The target is a KEOPS complex Pcc1-like subunit from Thermoplasma, possibly a single domain of it, and the binder is a 126-residue nanobody. Structures and outcomes alike come from computation, not from an assay.

Target sequence: MQVKLYLDGYQYRILRPDVEGRYGKADVSLHSEGGSFYIYIEAPDTGSLRTSLSSIARLFHVIDRMEGLING

Starting design: EVQLVESGGGLVQAGDSLRLSCTASGRISSTSIFAWFRQAPGKEREFVSVISWGSGSTDYADSVRGRFSISADSAKNTVYLQMNSLKPEDTAVYYCAVGLGGFTSSGSIQELYLHWGQGTQVTVSS

Structure prediction before any mutation:
């Protein structure tokens, strides 16, 4: 199972040091191609995909909270 | 942090139309997707519709395709669900959600969605 999650340049820069790796059975990589930025997820099953998406969502929640502190 | 507020729910008769609104507070990335989900009593939450914030691309569950229309007004940070030809089967709490950028074809995956609204009740009587 394969999913691309498109990002803006800000999200790409923030996530680059932390997002790539193995999430259980899922492989998560970050790409910059032709002015497009995206997370690529490759998982063997639906459960592994959901687990990786939940982990990625947690990173975004942390970033959102930090943005509120910095920009507020 | 993004907060979502749904409005526009109510009691209508079969065949009527209703428009739901979902207003987002906070920063929304141009790569975000917005979706409507619904949950009827005793049933699991199900996907209704999704729109890409940046591109405007949309997708729909088969049960609502042709009857429901999702749209966005970026100036108001608001997403709408126009529901036409309502049926009693459409009775549910409708939730708005905003999620990670991706395909609208993946929009049914609930784990993509970072923030959820509190829901608005839609009841369609026969």
């Amino acid at each position: 199972m394969q999913v691309k999650l498109y990002l803006d340049g800000y999200q790409y820069r923030i996530l680059r040091p932390d997002v790539e790796g193995r999430y259980g059975k899922a492989d998560v990589s970050l790409h910059s191609e032709g002015g497009s930025f995206y997370i690529y997820i490759e998982a063997p099953d639906t459960g592994s995909l959901r687990t990786s998406l939940s982990s990625i969502a947690r990173l975004f929640h942390v970033i959102d909270r930090m943005e509120g502190l910095i920009n507020g | 942090e993004v907060q979502l507020v749904e409005s526009g729910g109510g009691l209508v008769q079969a065949g009527d139309s209703l428009r739901l609104s979902c207003t987002a507070s906070g920063r929304i990335s141009s790569t975000s997707i917005f979706a409507w989900f619904r949950q009827a009593p005793g049933k699991e939450r199900e996907f209704v519709s999704v729109i890409s914030w940046g591109s405007g691309s949309t997708d729909y569950a088969d049960s609502v395709r042709g009857r429901f229309s999702i749209s966005a007004d970026s100036a108001k940070n608001t997403v709408y669900l126009q529901m036409n030809s309502l049926k009693p089967e459409d009775t549910a709490v409708y939730y708005c959600a905003v999620g990670l950028g991706g395909f609208t074809s993946s929009g049914s995956i609930q784990e993509l969605y970072l923030h959820w609204g509190q829901g608005t009740q839609v009841t369609v009587s026969s």

Residues are numbered sequentially along each chain, not by an antibody scheme. The binder's CDR1 lies along the target's first strand and the residues just after it: Thr31 hydrogen-bonds to the target's Tyr6 backbone and Gln11, Ser29 hydrogen-bonds to Asp8, and Arg27 rests on Tyr10. In CDR3, Gly101 pairs backbone to backbone with the target's Tyr6, Phe103 leans on that tyrosine, and Leu100 meets the target's Leu5 and Phe60. The binder's Glu111, Leu112 and Leu114 follow a target helix from Arg50 to His61, while framework Glu1 forms a salt bridge with the target's Arg65.

Every change is in the binder. Each variant is built on and compared with the best design so far, called the parent.

Problem: How does p.Ser29Tyr, in CDR1, compare with the starting design?

Solution: It underperforms in silico. The parent's Ser29 hydrogen-bonds to Asp8 in a target loop, whereas the variant has no reliable pose. Tyrosine keeps a hydroxyl but holds it much farther out, probably too far to serve the same bond.

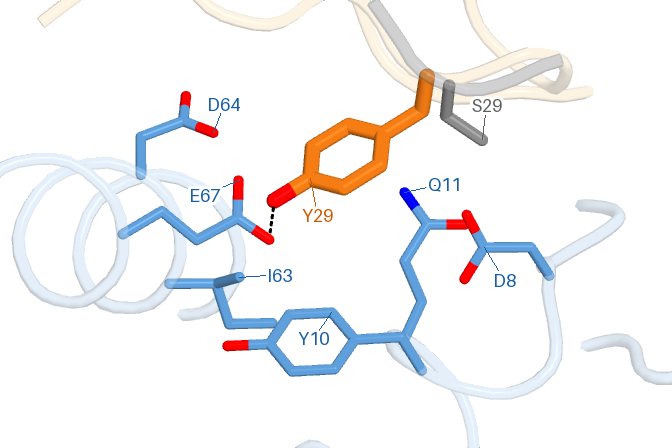
The binder's p.Ser29Tyr is shown near target Asp8, Tyr10 and Gln11, with the old side chain gray, the new one orange and target residues blue. Here and below, any dashes link polar atoms that lie close in one sampled model; the discussion ignores those that don't recur across predictions.

Problem: What does p.Gly102Arg+p.Phe103Trp do in CDR3?

Solution: The pair underperforms in silico, and its placement is uncertain. In the parent, Gly102 has no stable contact and Phe103 lies against the target's Tyr6. Added bulk might disturb the neighbouring backbone pairing, but neither change is tested alone.

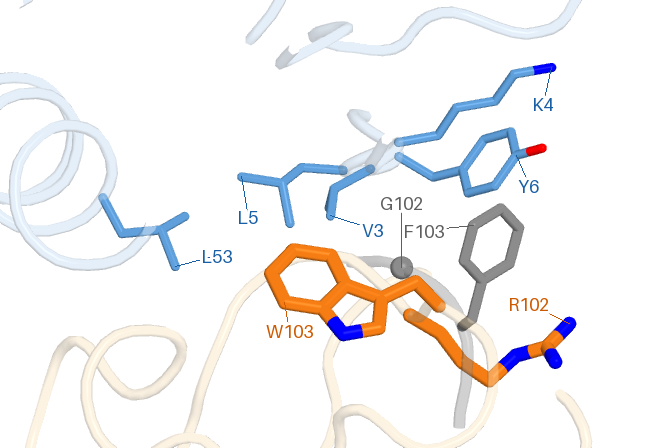
The changes p.Gly102Arg+p.Phe103Trp appear with target Lys4, Leu5 and Tyr6.

Problem: How does CDR1 respond to p.Arg27Val+p.Ser29Ile?

Solution: This variant underperforms in silico. Arg27 on the target's Tyr10 and Ser29 on its Asp8 give way to branched hydrocarbons, and no dependable pose emerges. Isoleucine cannot hydrogen-bond to the aspartate, a plausible cost, though the change at 27 may also contribute.

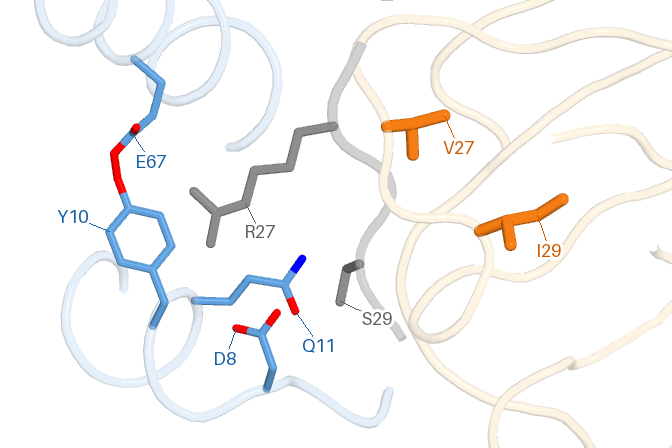
The changes p.Arg27Val+p.Ser29Ile, laid onto the parent's pose, are shown near target Asp8 and Tyr10.

Problem: What follows from p.Thr31Asn+p.Gly102Tyr, spanning CDR1 and CDR3?

Solution: In silico, it underperforms the parent and cannot be placed with confidence. Besides making its hydrogen bonds, Thr31 nestles against the target's Tyr6 and Leu7. Asparagine is polar too but differently shaped, while tyrosine adds a ring where Gly102 has no lasting contact. Either could be responsible.

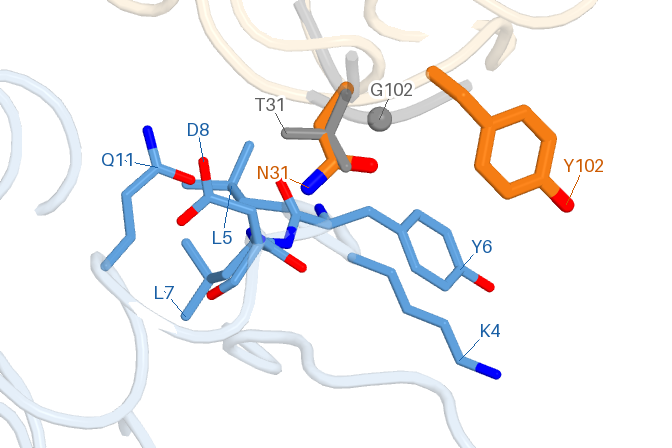
Target Tyr6, Leu7 and Gln11 are drawn with p.Thr31Asn+p.Gly102Tyr.

Problem: What happens in CDR1 with p.Thr31Gly on its own?

Solution: It underperforms in silico, with no trustworthy pose. Glycine removes both the hydroxyl and the methyl group from a residue that engages the target's Tyr6, Leu7 and Gln11. Threonine's compact mix of hydrogen bonding and packing seems to suit this spot.

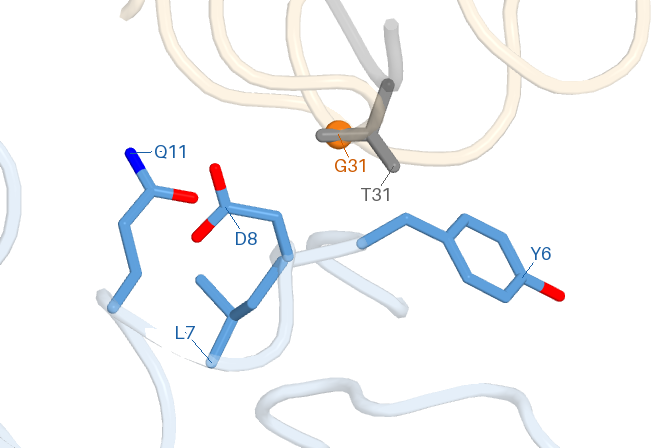
The change p.Thr31Gly is shown beside target Tyr6, Leu7 and Gln11.

Problem: How does p.Ile109Thr, in CDR3, fare?

Solution: The variant underperforms in silico and its binding mode is unresolved. Ile109 only grazes the target's helical Leu49 and Leu53. A smaller, more polar side chain presumably offers those leucines even less.

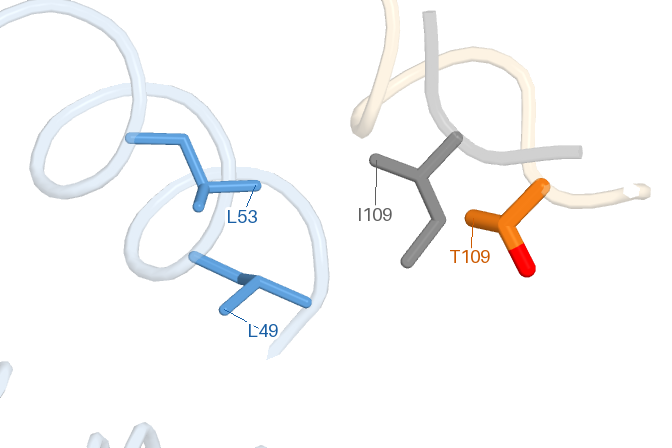
Target Leu49 and Leu53 accompany p.Ile109Thr.

Problem: What is the effect of p.Phe103Tyr+p.Glu111Lys in CDR3?

Solution: Together they underperform in silico, leaving no convincing pose. The parent sets Phe103 against the target's Tyr6 and Glu111 against its Arg50 and Leu53. Lysine brings a positive charge near that arginine and may be repelled, but the added hydroxyl at 103 cannot be ruled out.

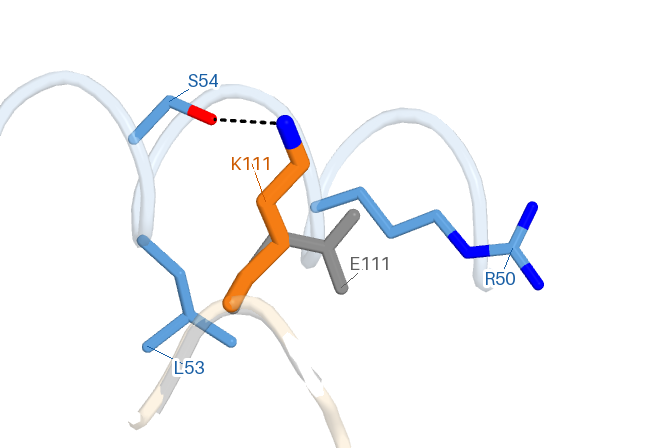
The change p.Glu111Lys is shown with target Arg50, Leu53 and Ser54.

Problem: What does CDR3 make of p.Gly107Asp+p.Ile109Trp?

Solution: This variant outperforms the parent in silico and replaces it. Where Ile109 merely skims the helix, Trp109 spreads over the target's Thr46, Leu49, Arg50 and Leu53, and the binder's Leu100 gains contact with target Leu7. Position 107 has no steady contact before or after. A broad ring covering the leucines is the likelier explanation, although the changes are never separated.

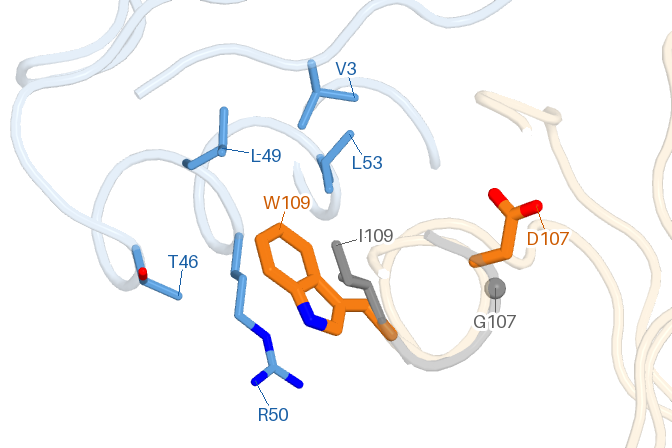
The changes p.Gly107Asp+p.Ile109Trp appear near target Thr46, Leu49, Arg50 and Leu53.

Problem: How does p.Ser106Val, in CDR3, compare?

Solution: It outperforms in silico and becomes the parent. Ser106 scarcely reaches Val3 on the target's strand, whereas Val106 settles against it. Matching one nonpolar side chain with another apparently outweighs contacts lost elsewhere, those of the binder's Leu100 with target Leu7 and Leu112 with target Leu53.

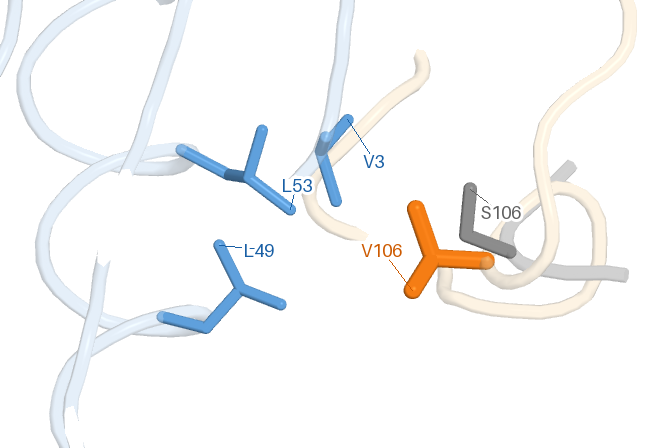
The change p.Ser106Val is drawn with target Val3, Leu49 and Leu53.

Problem: What comes of p.Leu114Ser, near the end of CDR3?

Solution: The variant outperforms in silico by a wide margin and is carried forward. Ser114 gives up leucine's contact with the target's Phe60 but still touches Ala57 and keeps the backbone hydrogen bond to His61. Meanwhile, the binder's Glu1 gains packing against target Asp64 and Arg65, and its Val2 backbone hydrogen-bonds to Asp64. The smaller side chain may let the framework settle closer to the helix.

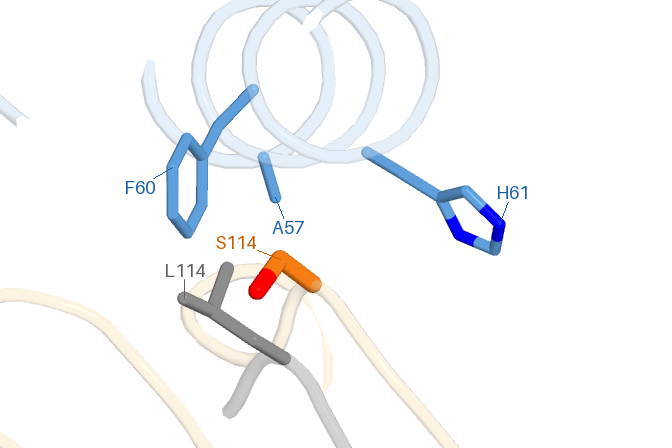
Target Ala57, Phe60 and His61 are shown with p.Leu114Ser.

Problem: What does p.Tyr113Ile do next door in CDR3?

Solution: It heavily underperforms in silico, with no reliable pose. Tyr113 only brushes the target's Ala57, so direct contacts do not explain the drop. The ring may support the loop's own shape.

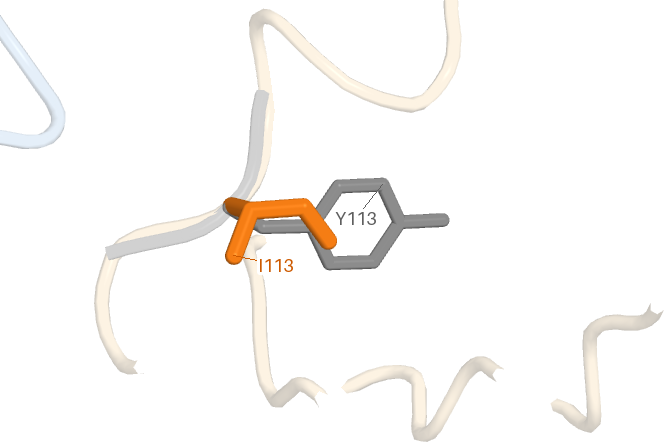
The change p.Tyr113Ile is laid onto the parent's pose, with no target residue near enough to draw.

Problem: Where does p.Thr104Ile, in CDR3, leave the design?

Solution: It roughly ties in silico, and the parent stays. Thr104 skims the target's Lys4 and Leu5, and isoleucine just extends that faint touch to Val3. The binder's Leu100 trades target Gln11 for Leu5. Extra hydrophobicity seems to bring little where the side chain hardly engages.

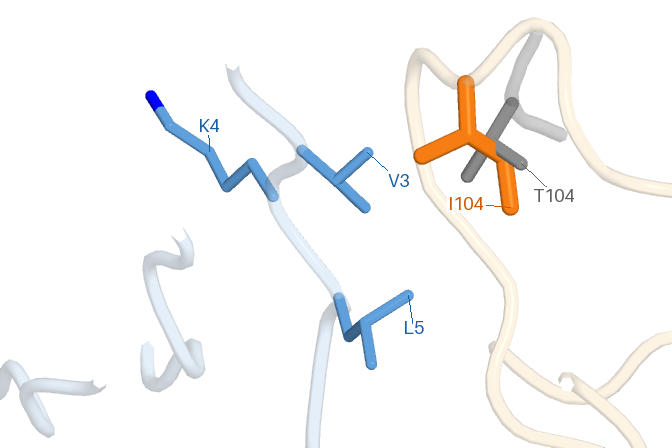
The change p.Thr104Ile appears beside target Val3, Lys4 and Leu5.

Problem: How does p.Glu111Asp fare in CDR3?

Solution: The two designs are about level in silico, so the parent is kept. In this parent, Glu111 lies against the target's Arg50 and Ser54 and forms a salt bridge with the arginine. Aspartate preserves all of this, although the binder's Ser114 loses its backbone bond to target His61. A shorter acid appears to suffice.

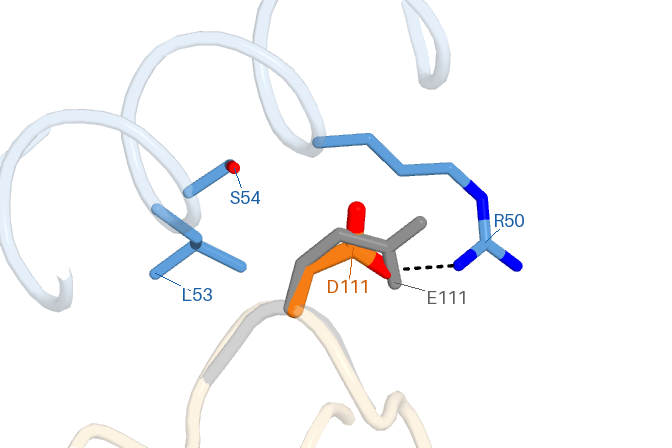
Target Arg50, Leu53 and Ser54 are drawn around p.Glu111Asp.

Problem: What results from p.Arg27Asn+p.Ser114Lys, in CDR1 and CDR3?

Solution: The pair underperforms badly in silico and has no credible pose. Arg27 by now only grazes the target's Asp8, while Ser114 sits against Ala57 and bonds through its backbone to His61. A long lysine could crowd the helix, but its effect is not separated from that of Asn27.

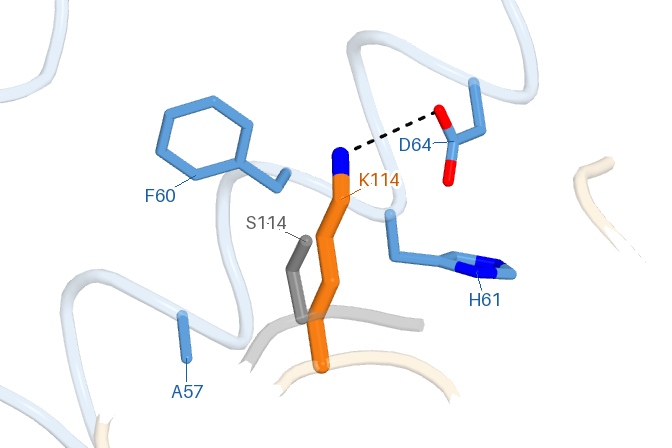
The change p.Ser114Lys is shown near target Ala57, Phe60, His61 and Asp64.

Problem: How does p.Val106Leu+p.Glu111His play out in CDR3?

Solution: In silico, it underperforms by a large margin, and its placement is uncertain. Leucine may fit the target's Val3 less neatly than valine, and histidine lacks the negative charge that pairs with the target's Arg50. The loss could come from either or both.

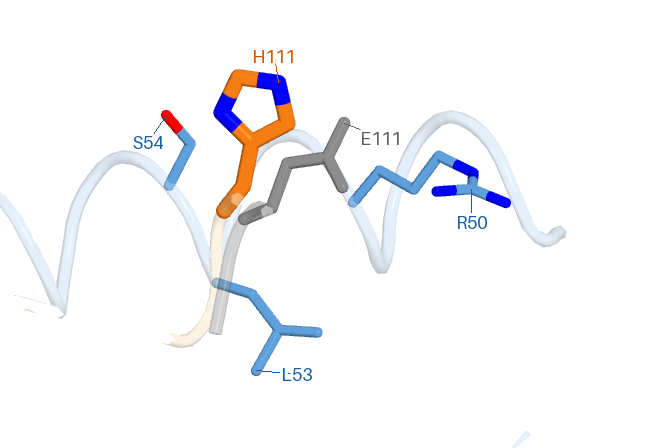
The change p.Glu111His, laid onto the parent's pose, appears with target Arg50, Leu53 and Ser54.

Problem: What is the effect of p.Gly101Val in CDR3?

Solution: It underperforms in silico. Val101 keeps the backbone pairing with the target's Tyr6 and even packs against that residue. However, the binder's Ser29 stops packing on target Asp8, and Leu100 exchanges target Gln11 for Leu5. A side chain here may nudge neighbouring residues out of position.

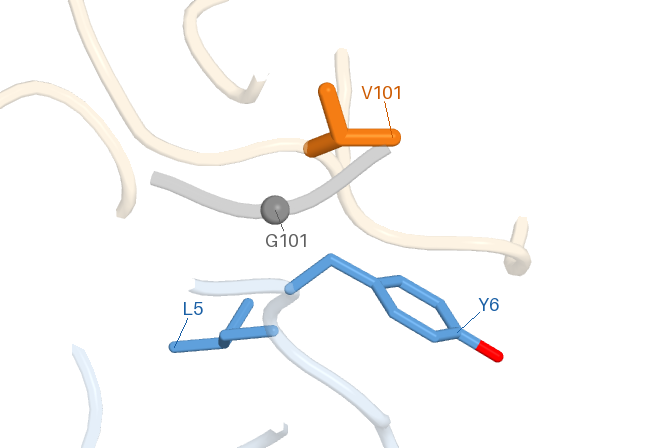
Target Leu5 and Tyr6 are drawn with p.Gly101Val.

Problem: How does p.Ser114Arg, in CDR3, compare with the parent?

Solution: It underperforms sharply in silico. Arg114 touches the target's Ala57 and Phe60 and forms a salt bridge with Asp64, while the binder's Trp109 gains target Met1 and Glu111 gains Leu53. Yet the backbone bond to target His61 disappears, the binder's Glu1 and Val2 let go of Asp64, and Ser29 no longer packs on Asp8. Arginine seems to displace the framework from the helix, at a cost its salt bridge does not repay.

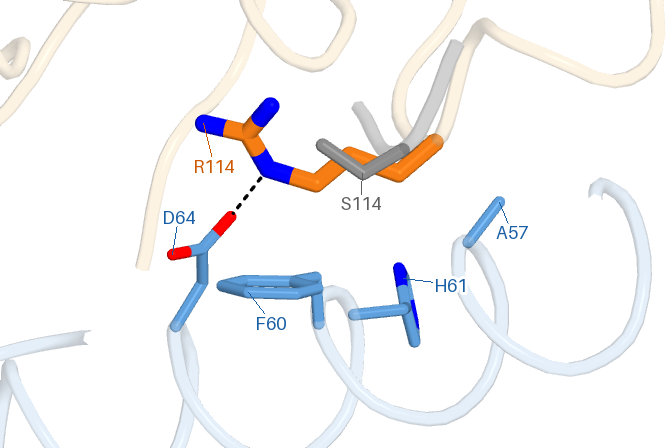
The change p.Ser114Arg is shown with target Ala57, Phe60, His61 and Asp64.

Problem: What happens in CDR3 with p.Glu111Gln?

Solution: This variant strongly underperforms in silico. Glutamine is close to glutamate in size but neutral. It loses both the salt bridge and the packing with the target's Arg50, and only brushes Ser54 and Ala57. The binder's Ser29 and Leu100 also lose packing on target Asp8 and Gln11, respectively. Since aspartate is tolerated, charge is probably what matters.

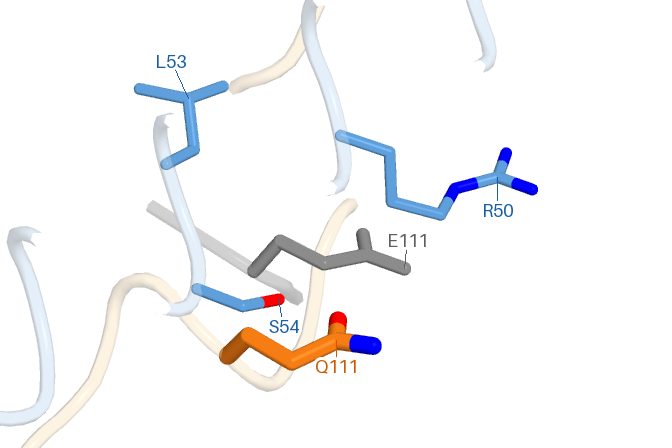
The change p.Glu111Gln appears near target Arg50, Leu53 and Ser54.

The best design overall carries p.Ser106Val+p.Gly107Asp+p.Ile109Trp+p.Leu114Ser. It far outperforms the starting design in silico, and its interface is predicted with confidence.

Final design: EVQLVESGGGLVQAGDSLRLSCTASGRISSTSIFAWFRQAPGKEREFVSVISWGSGSTDYADSVRGRFSISADSAKNTVYLQMNSLKPEDTAVYYCAVGLGGFTSVDSWQELYSHWGQGTQVTVSS

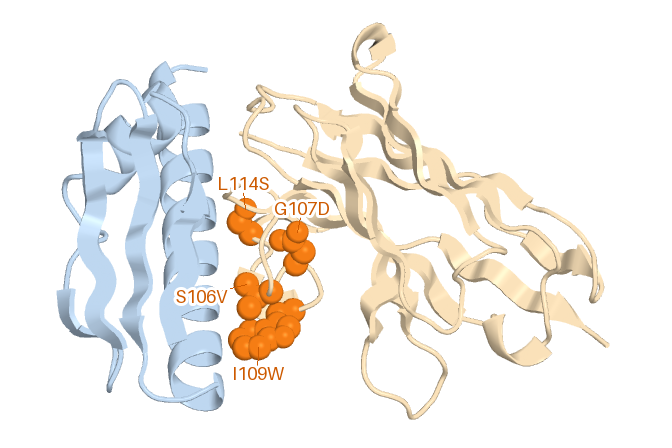
The whole final complex is shown with the target pale blue, the binder pale orange and the side chains that differ from the start as orange spheres.

The predictions favor a binder that holds both the target's first strand and its long helix. On the strand side, they favor small polar residues, Ser29 and Thr31, facing the target's Asp8, Tyr6 and Gln11, with glycine at 101 for backbone pairing and valine at 106 against target Val3. The binder's Leu100 covers target Leu7, Gln11 and Phe60, and Leu112 meets Leu5, though neither position is varied.

Along the helix, the predictions favor a broad aromatic at 109 over the target's Leu49 and Leu53 (tested only alongside Asp107), an acid at 111 opposite Arg50, and a small serine at 114. In that arrangement the binder's Glu1, Val2 and His115 all reach the target's Asp64. They disfavor bulk at 29, 101 or 114, removing the side chain at 31, a smaller polar residue at 109, losing the charge at 111, and replacing Tyr113 with isoleucine, however slight that tyrosine's contact with the target looks.